The target is a bacterial four-helix bundle protein. The site lies along its C-terminal helix and neighbouring loops, where aromatic side chains sit among lysines. The binder is a helical miniprotein of 63 residues. All structures and binding effects described here are predicted by computation, and none is measured.

Target sequence: MNKIRSYRDLEVYQRSYKLSVIVCTKIVFKLPAEEKFDLVDQLRRSSKAIPRLIAEGFGKKHQKKGFQKYLDDALAEDNETVVSLCHVRDIYSGYVNKDSVQKIIEEYEIIGKQIYKLKQSWDKFC

Starting binder: SEAAMEEKLAKKGQRYLDEGNYNEAYELGELVRQAGFDPDNPDISPESQETLKRALKVYEDRQ

Structure prediction before any mutation:
Amino acid sequence: MNKIRSYRDLEVYQRSYKLSVIVCTKIVFKLPAEEKFDLVDQLRRSSKAIPRLIAEGFGKKHQKKGFQKYLDDALAEDNETVVSLCHVRDIYSGYVNKDSVQKIIEEYEIIGKQIYKLKQSWDKFC
Amino acid sequence: SEAAMEEKLAKKGQRYLDEGNYNEAYELGELVRQAGFDPDNPDISPESQETLKRALKVYEDRQ
């Protein structure tokens, strides 16, 4: 069966999950020690929150505004992640590859558009 | 329930397809794909299953 049977089959879940792994394994530990309890902590939390909120909302999609609420929260975390990555790119270009971070930023911007579109379609038809 | 929601979507989809409103059928097919609805759900009528598959095909053919 190729139909979507769980949150794992959602493209926006898969993309946000993959990016959270990249952020947490390739980006945050390149930052200097002074960011350990600031930018590092913020990025780890916000990037992991996106797929988690999508999965939680999927489990509540039959409740009144159940999916939409969690999609809004996921979009907010996506925006936070984008801002934090822009800080990584612009403050810490000496620690990270600027072009690699920019590509990750662009992927998160795509995810944000996908979350918003999914919410809009859900509101329209559900 | 999931089945009730899918039957409601299929009813809308059938109207769009019958009226030749393929822009709305496209949007419905997109939702079926992106929100994880199952057009083969055994708890909905075979007619509804076919309608959701037709809407999904409209979406997929324009990718």

Each variant makes swaps in the parent sequence, meaning the best binder so far, and is compared with it. Swaps always refer to the binder.

Q: What happens with E24V and L28I, both in helix 2?

A: Computed binding goes down. In the parent sequence, E24 forms a salt bridge with the target's K124, and L28 rests against the target's F125. Valine cannot pair with a charge, and both new side chains branch close to the backbone, which suits a helix less well. The variant has no reliable pose, so either swap could be responsible.

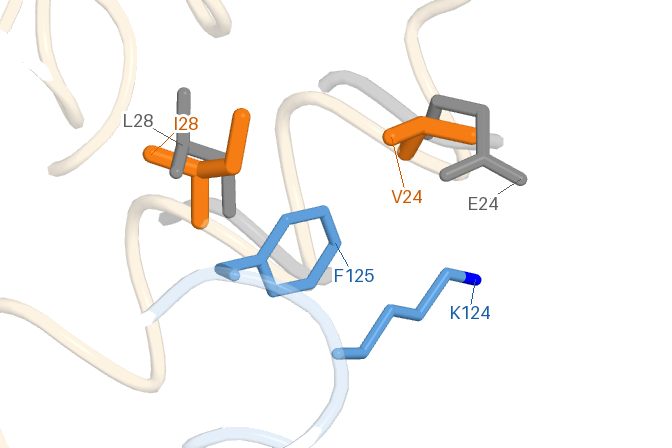
E24V and L28I near the target's K124 and F125, with old side chains gray, new ones orange and target residues blue. Dashes in these pictures mark polar contacts in a single prediction; the description keeps to bonds found in a majority of the models.

Q: How do E27R and A35V, also in helix 2, compare?

A: This variant ranks lower. E27 pairs with the target's K124 and touches its F125, while A35 sits against the target's W122. Arginine would put like charges together, and valine needs more room than alanine. Both explanations are inferences, as no dependable pose emerges.

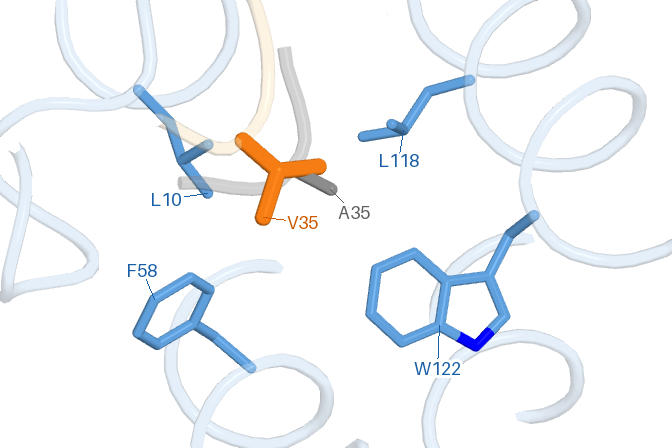
A35V with the target's L10, F58, L118 and W122.

Q: What about E27V in helix 2, with P39K in the following loop?

A: Computed binding falls sharply, and the binder's placement is uncertain. Valine, like arginine, cannot keep the salt bridge from E27 to the target's K124. P39 has no steady contact, but replacing a proline may loosen the loop.

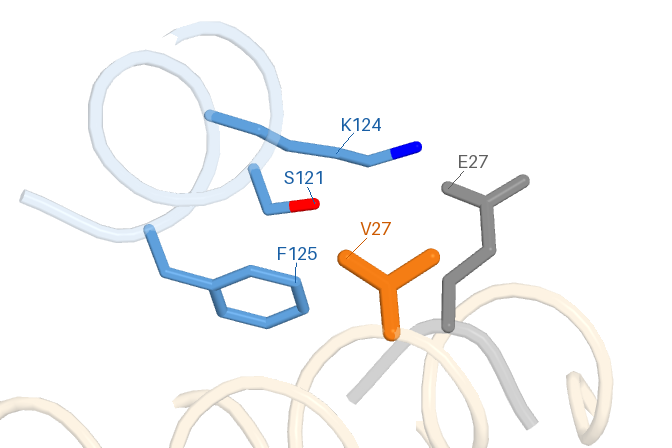
E27V beside the target's S121, K124 and F125.

Q: Where does Y16D in helix 1, with E30Y in helix 2, rank?

A: It ranks lower, so the starting binder remains the parent sequence. Y16 lies against the target's F125, and E30 packs and forms a salt bridge with the target's K117. The swaps give up a ring-to-ring contact and a charge pair together, and no trustworthy pose shows which matters more.

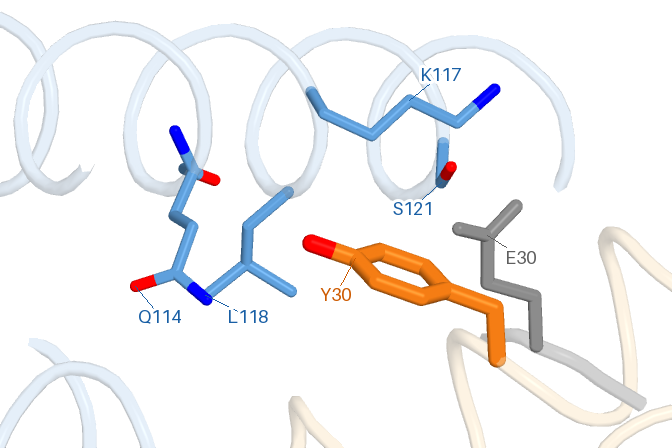
E30Y with the target's Q114, K117, L118 and S121.

Q: What follows from K11R in helix 1 and L31F in helix 2?

A: Computed binding goes up, and this variant becomes the parent sequence. L31 touches the target's S121, W122 and F125; F31 keeps these and also reaches L118 and C126. The binder's E27 adds a salt bridge to the target's K117 and packs against its K124. Position 11 makes no steady contact with either side chain, so the broader ring filling an aromatic patch is the likelier cause, though it is not tested alone.

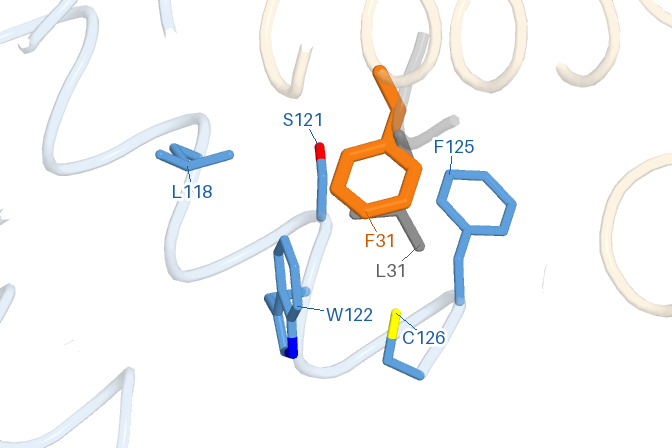
L31F among the target's L118, S121, W122, F125 and C126.

Q: What do F31Y and R33Y, both in helix 2, do?

A: The variant ranks far higher and is carried forward as the parent sequence. The pose shifts, and Y31 holds the target's W122, F125 and C126 while leaving L118 and S121. R33 has no steady partner, whereas Y33 lies against the target's M1, N2 and I4 and hydrogen-bonds to the N2 backbone. Tyrosine plausibly suits this spot by offering both a nonpolar face and a polar tip.

The binder's Q34 now packs against the target's L118 and W122, and the backbone of binder A35 hydrogen-bonds to the target's K61. In exchange, binder E2 loses its salt bridge to that lysine, and E27 loses the contacts it has just gained. The credit belongs to the two swaps jointly.

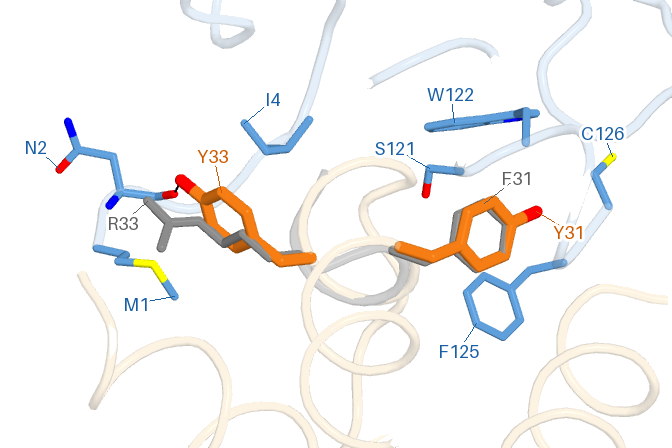
F31Y and R33Y with the target's M1, N2, I4, W122, F125 and C126, the old binder laid onto the new pose.

Q: How does L9N in helix 1 fare alongside A35V in helix 2?

A: Computed binding drops steeply. L9 packs against the target's F125, which the polar N9 only grazes. V35 meets the target's I4 and F58, but gives up alanine's contact with W122 and backbone bond to K61. The binder's Y33 also loses its hydrogen bond. New contacts, such as a hydrogen bond from binder Q34 to the target's S121, apparently do not compensate.

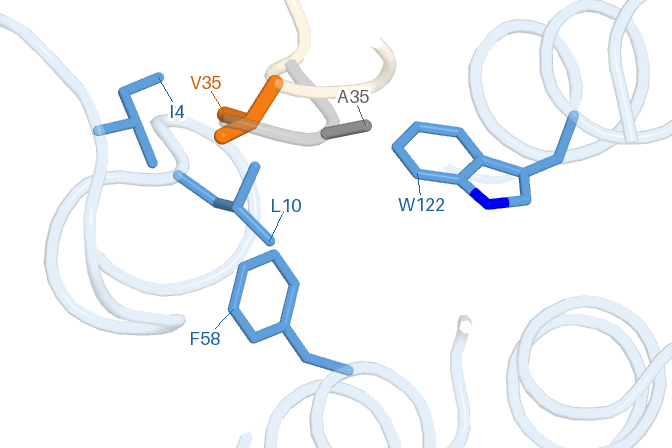
A35V with the target's I4, L10, F58 and W122.

Q: What if A35V is paired with its helix 2 neighbour, Q34K?

A: The result ranks far lower, with no reliable pose. Q34 and A35 both sit against the target's W122, and Q34 also touches its L118. Lysine would bring a charge to this nonpolar surface, while valine may crowd it.

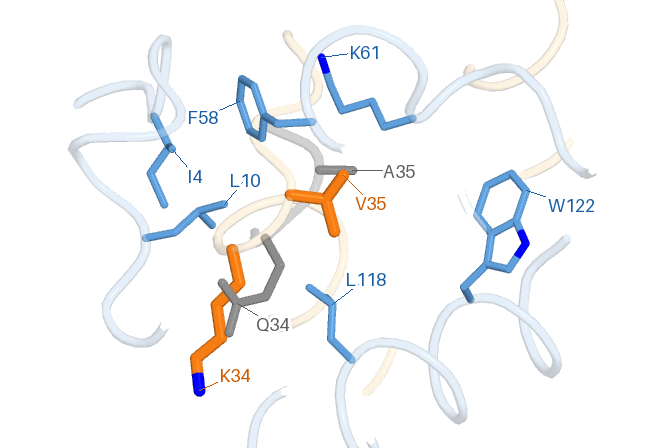
A35V and Q34K near the target's I4, L10, F58, K61, L118 and W122.

Q: And A35V in helix 2 with S48A in helix 3?

A: Computed binding goes down a long way, and no convincing pose is found. S48 has no steady target contact, so suspicion falls on replacing A35, next to the target's W122 and K61. Valine here has now ranked lower with every companion swap, suggesting that this close approach needs a small side chain.

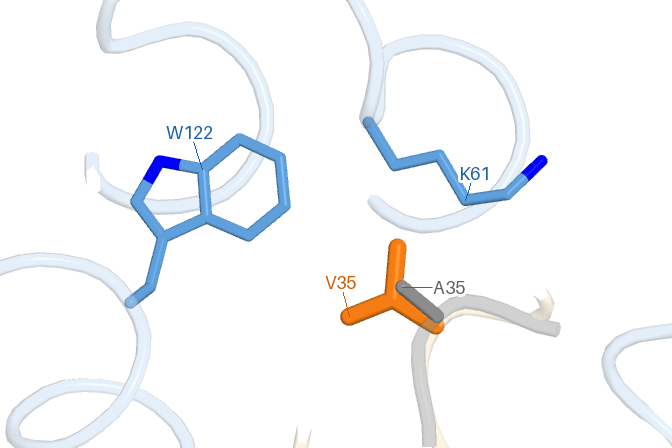
A35V beside the target's K61 and W122.

Q: What comes of K8L in helix 1 with Q34K in helix 2?

A: This variant ranks much lower, and its pose is unresolved. K8 makes no steady contact, whereas Q34 lies against the target's L118 and W122. Both variants carrying Q34K fall heavily, consistent with a positive charge being unwelcome on this nonpolar patch of a lysine-rich site.

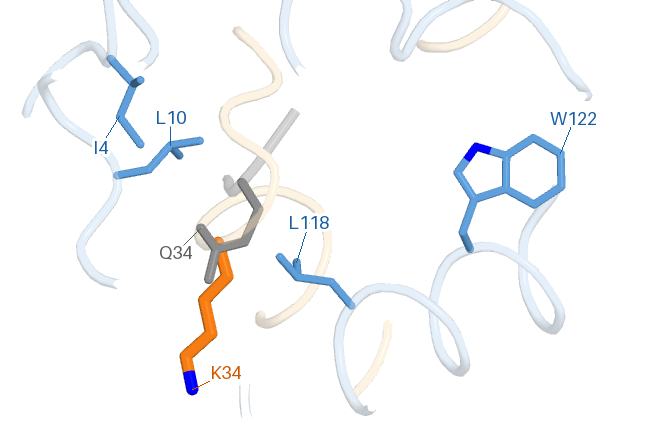
Q34K with the target's I4, L10, L118 and W122.

Q: How do M5F in helix 1 and Y59M in helix 3 perform?

A: Computed binding is greatly reduced. M5 touches the target's H62, and Y59 its M1. One swap replaces a flexible chain with a rigid ring, and the other does the reverse, so either may spoil the fit. Without a dependable pose, the cause stays open.

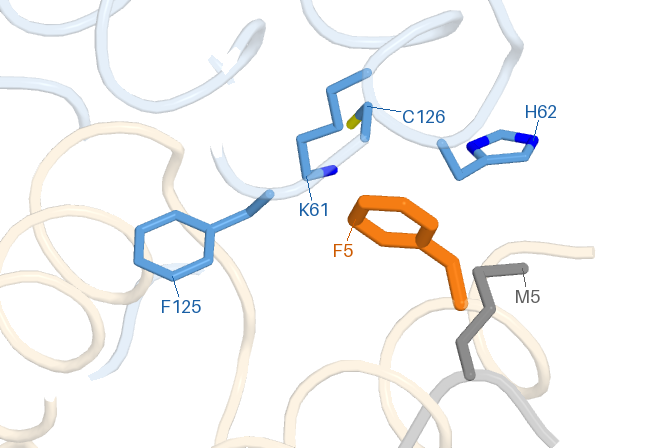
M5F near the target's K61, H62, F125 and C126.

Q: What is the effect of Y31I and Y33F in helix 2?

A: The variant ranks far lower and has no trustworthy pose. Isoleucine removes the ring that Y31 lays against the target's W122, F125 and C126. Phenylalanine keeps a ring at 33 but lacks the hydroxyl, the likely source of the bond to the target's N2 backbone. The two effects cannot be separated here.

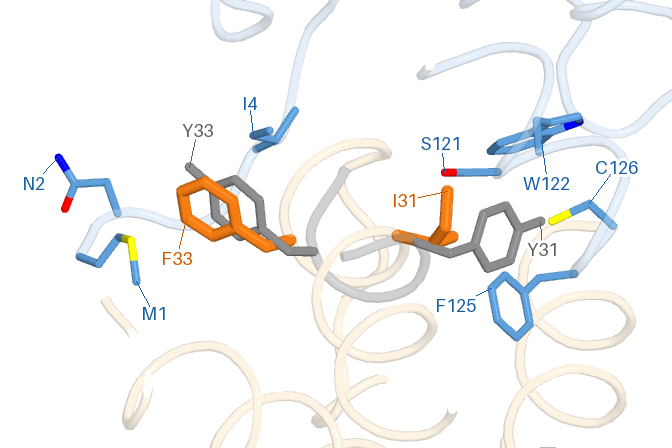
Y31I and Y33F with the target's M1, N2, I4, W122, F125 and C126.

Q: Where does M5L in helix 1, with Y31L in helix 2, land?

A: It ranks far lower. The pose shifts, and position 5 trades the target's H62 for its W122. L31 touches the target's S121, W122 and F125, but misses C126, which Y31 reaches. Starting contacts return, including the salt bridge from binder E2 to the target's K61, while Y33 lets go of the target's N2 and Q34 of its L118. This hints that the side chain at 31 helps position the whole helix.

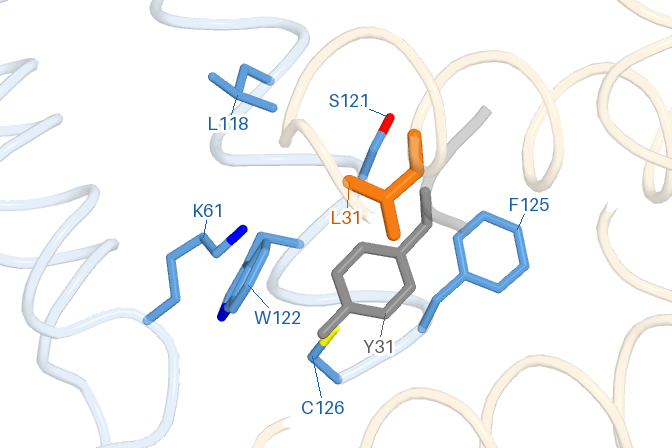
Y31L with the target's K61, L118, S121, W122, F125 and C126.

Q: What happens with L9F in helix 1 and Y31M in helix 2?

A: Computed binding goes down sharply. F9 extends leucine's contact with the target's F125 to W122 and C126. M31 keeps the target's W122 and F125 and gains L118 and S121, but loses C126. Although helix 1 gains contacts, the binder's Q34 leaves the target's L118 and W122, and A35 loses its bond to the target's K61. Extra packing from helix 1 seems a poor substitute for a well-seated helix 2.

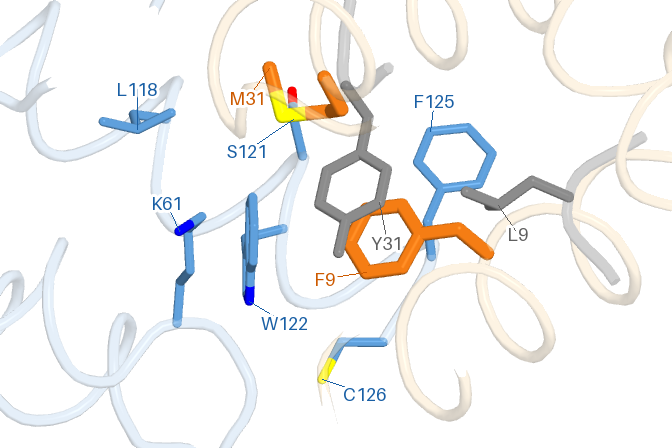
Y31M and L9F with the target's K61, L118, S121, W122, F125 and C126.

Q: How does Y16F in helix 1 do with Y31L in helix 2?

A: This one ranks much lower. F16 packs against the target's F125, which Y16 only brushes. L31 again exchanges the target's C126 for S121, the pose shifts, and the binder's Y33 and Q34 lose the target's N2 and L118, respectively. The same pattern with a different companion swap points toward Y31L as the cause.

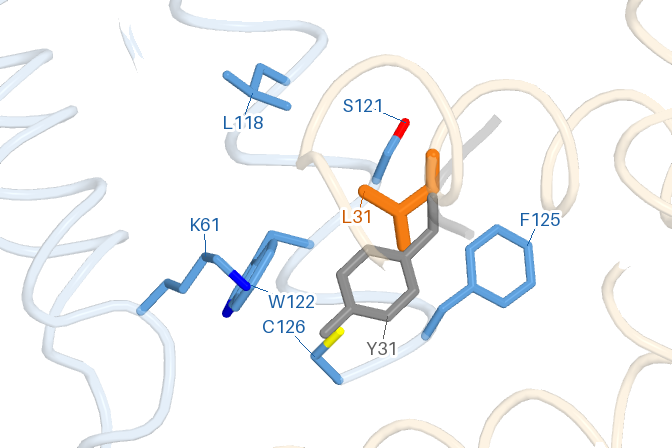
Y31L among the target's K61, L118, S121, W122, F125 and C126.

Q: What about Y59N and E60D, near the end of helix 3?

A: Computed binding goes down. Y59 and E60 both touch the target's M1, and neither shorter replacement keeps a steady contact. The binder's K12 takes over from L9 against the target's F125, and binder D38 gains a salt bridge to the target's K3. The lost reach to M1 plausibly contributes to the decline.

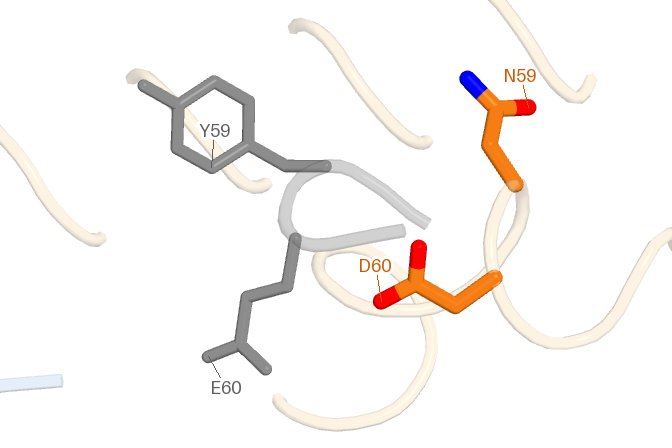
Y59N and E60D, with the old binder laid onto the new pose and no target residue close enough to draw.

Q: What results from Y33L in helix 2 and G36D in the adjoining loop?

A: The variant ranks far lower, and its placement is uncertain. Leucine offers neither the ring that Y33 sets against the target's M1, N2 and I4 nor a hydroxyl for hydrogen bonding. G36 just skims the target's I4, and aspartate there adds bulk and charge while restricting the turn. Either swap could account for the drop.

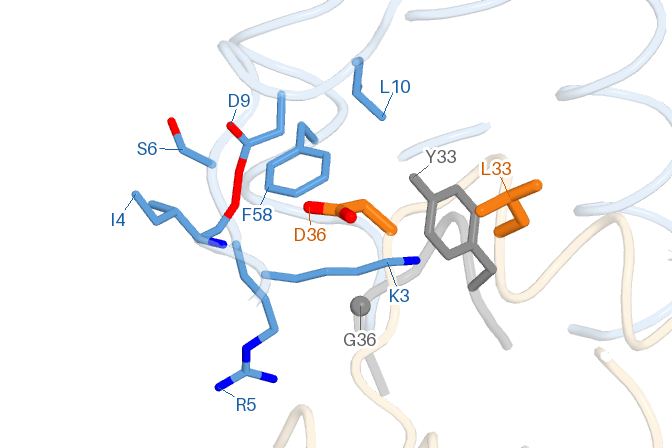
G36D and Y33L near the target's K3, I4, R5, S6, D9, L10 and F58.

The best design overall comes from the F31Y and R33Y variant and differs from the start by K11R, L31Y and R33Y. It ranks far higher than the starting binder, and its interface is predicted with confidence.

Final binder: SEAAMEEKLARKGQRYLDEGNYNEAYELGEYVYQAGFDPDNPDISPESQETLKRALKVYEDRQ

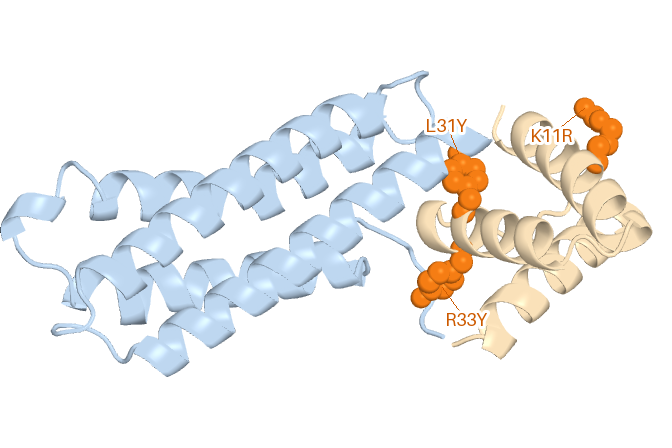
The final complex, with the target pale blue, the binder pale orange and side chains that differ from the start as orange spheres.

The predictions favor a binder whose helix 2 links the target's C-terminal aromatic patch to its N-terminus. They prefer a ring at 31, tyrosine in the best design, against the target's W122, F125 and C126, and tyrosine at 33 for packing and hydrogen bonding around the target's M1, N2 and I4. Beside these, they favor uncharged Q34 and small A35 against the target's W122.

In support, the favored design keeps acidic E24 and E27 facing the target's K124 and E30 facing its K117. Nonpolar L9 and L28 cover the target's F125, M5 and F37 meet its H62, and the long side chains of Y59 and E60 reach its M1.

Since every swap is made in a pair, the cautions are inferences. The predictions weigh most consistently against aliphatic side chains at 31, lysine at 34 and valine at 35, and also against giving up the tyrosine at 33 or the glutamates that face the target's lysines.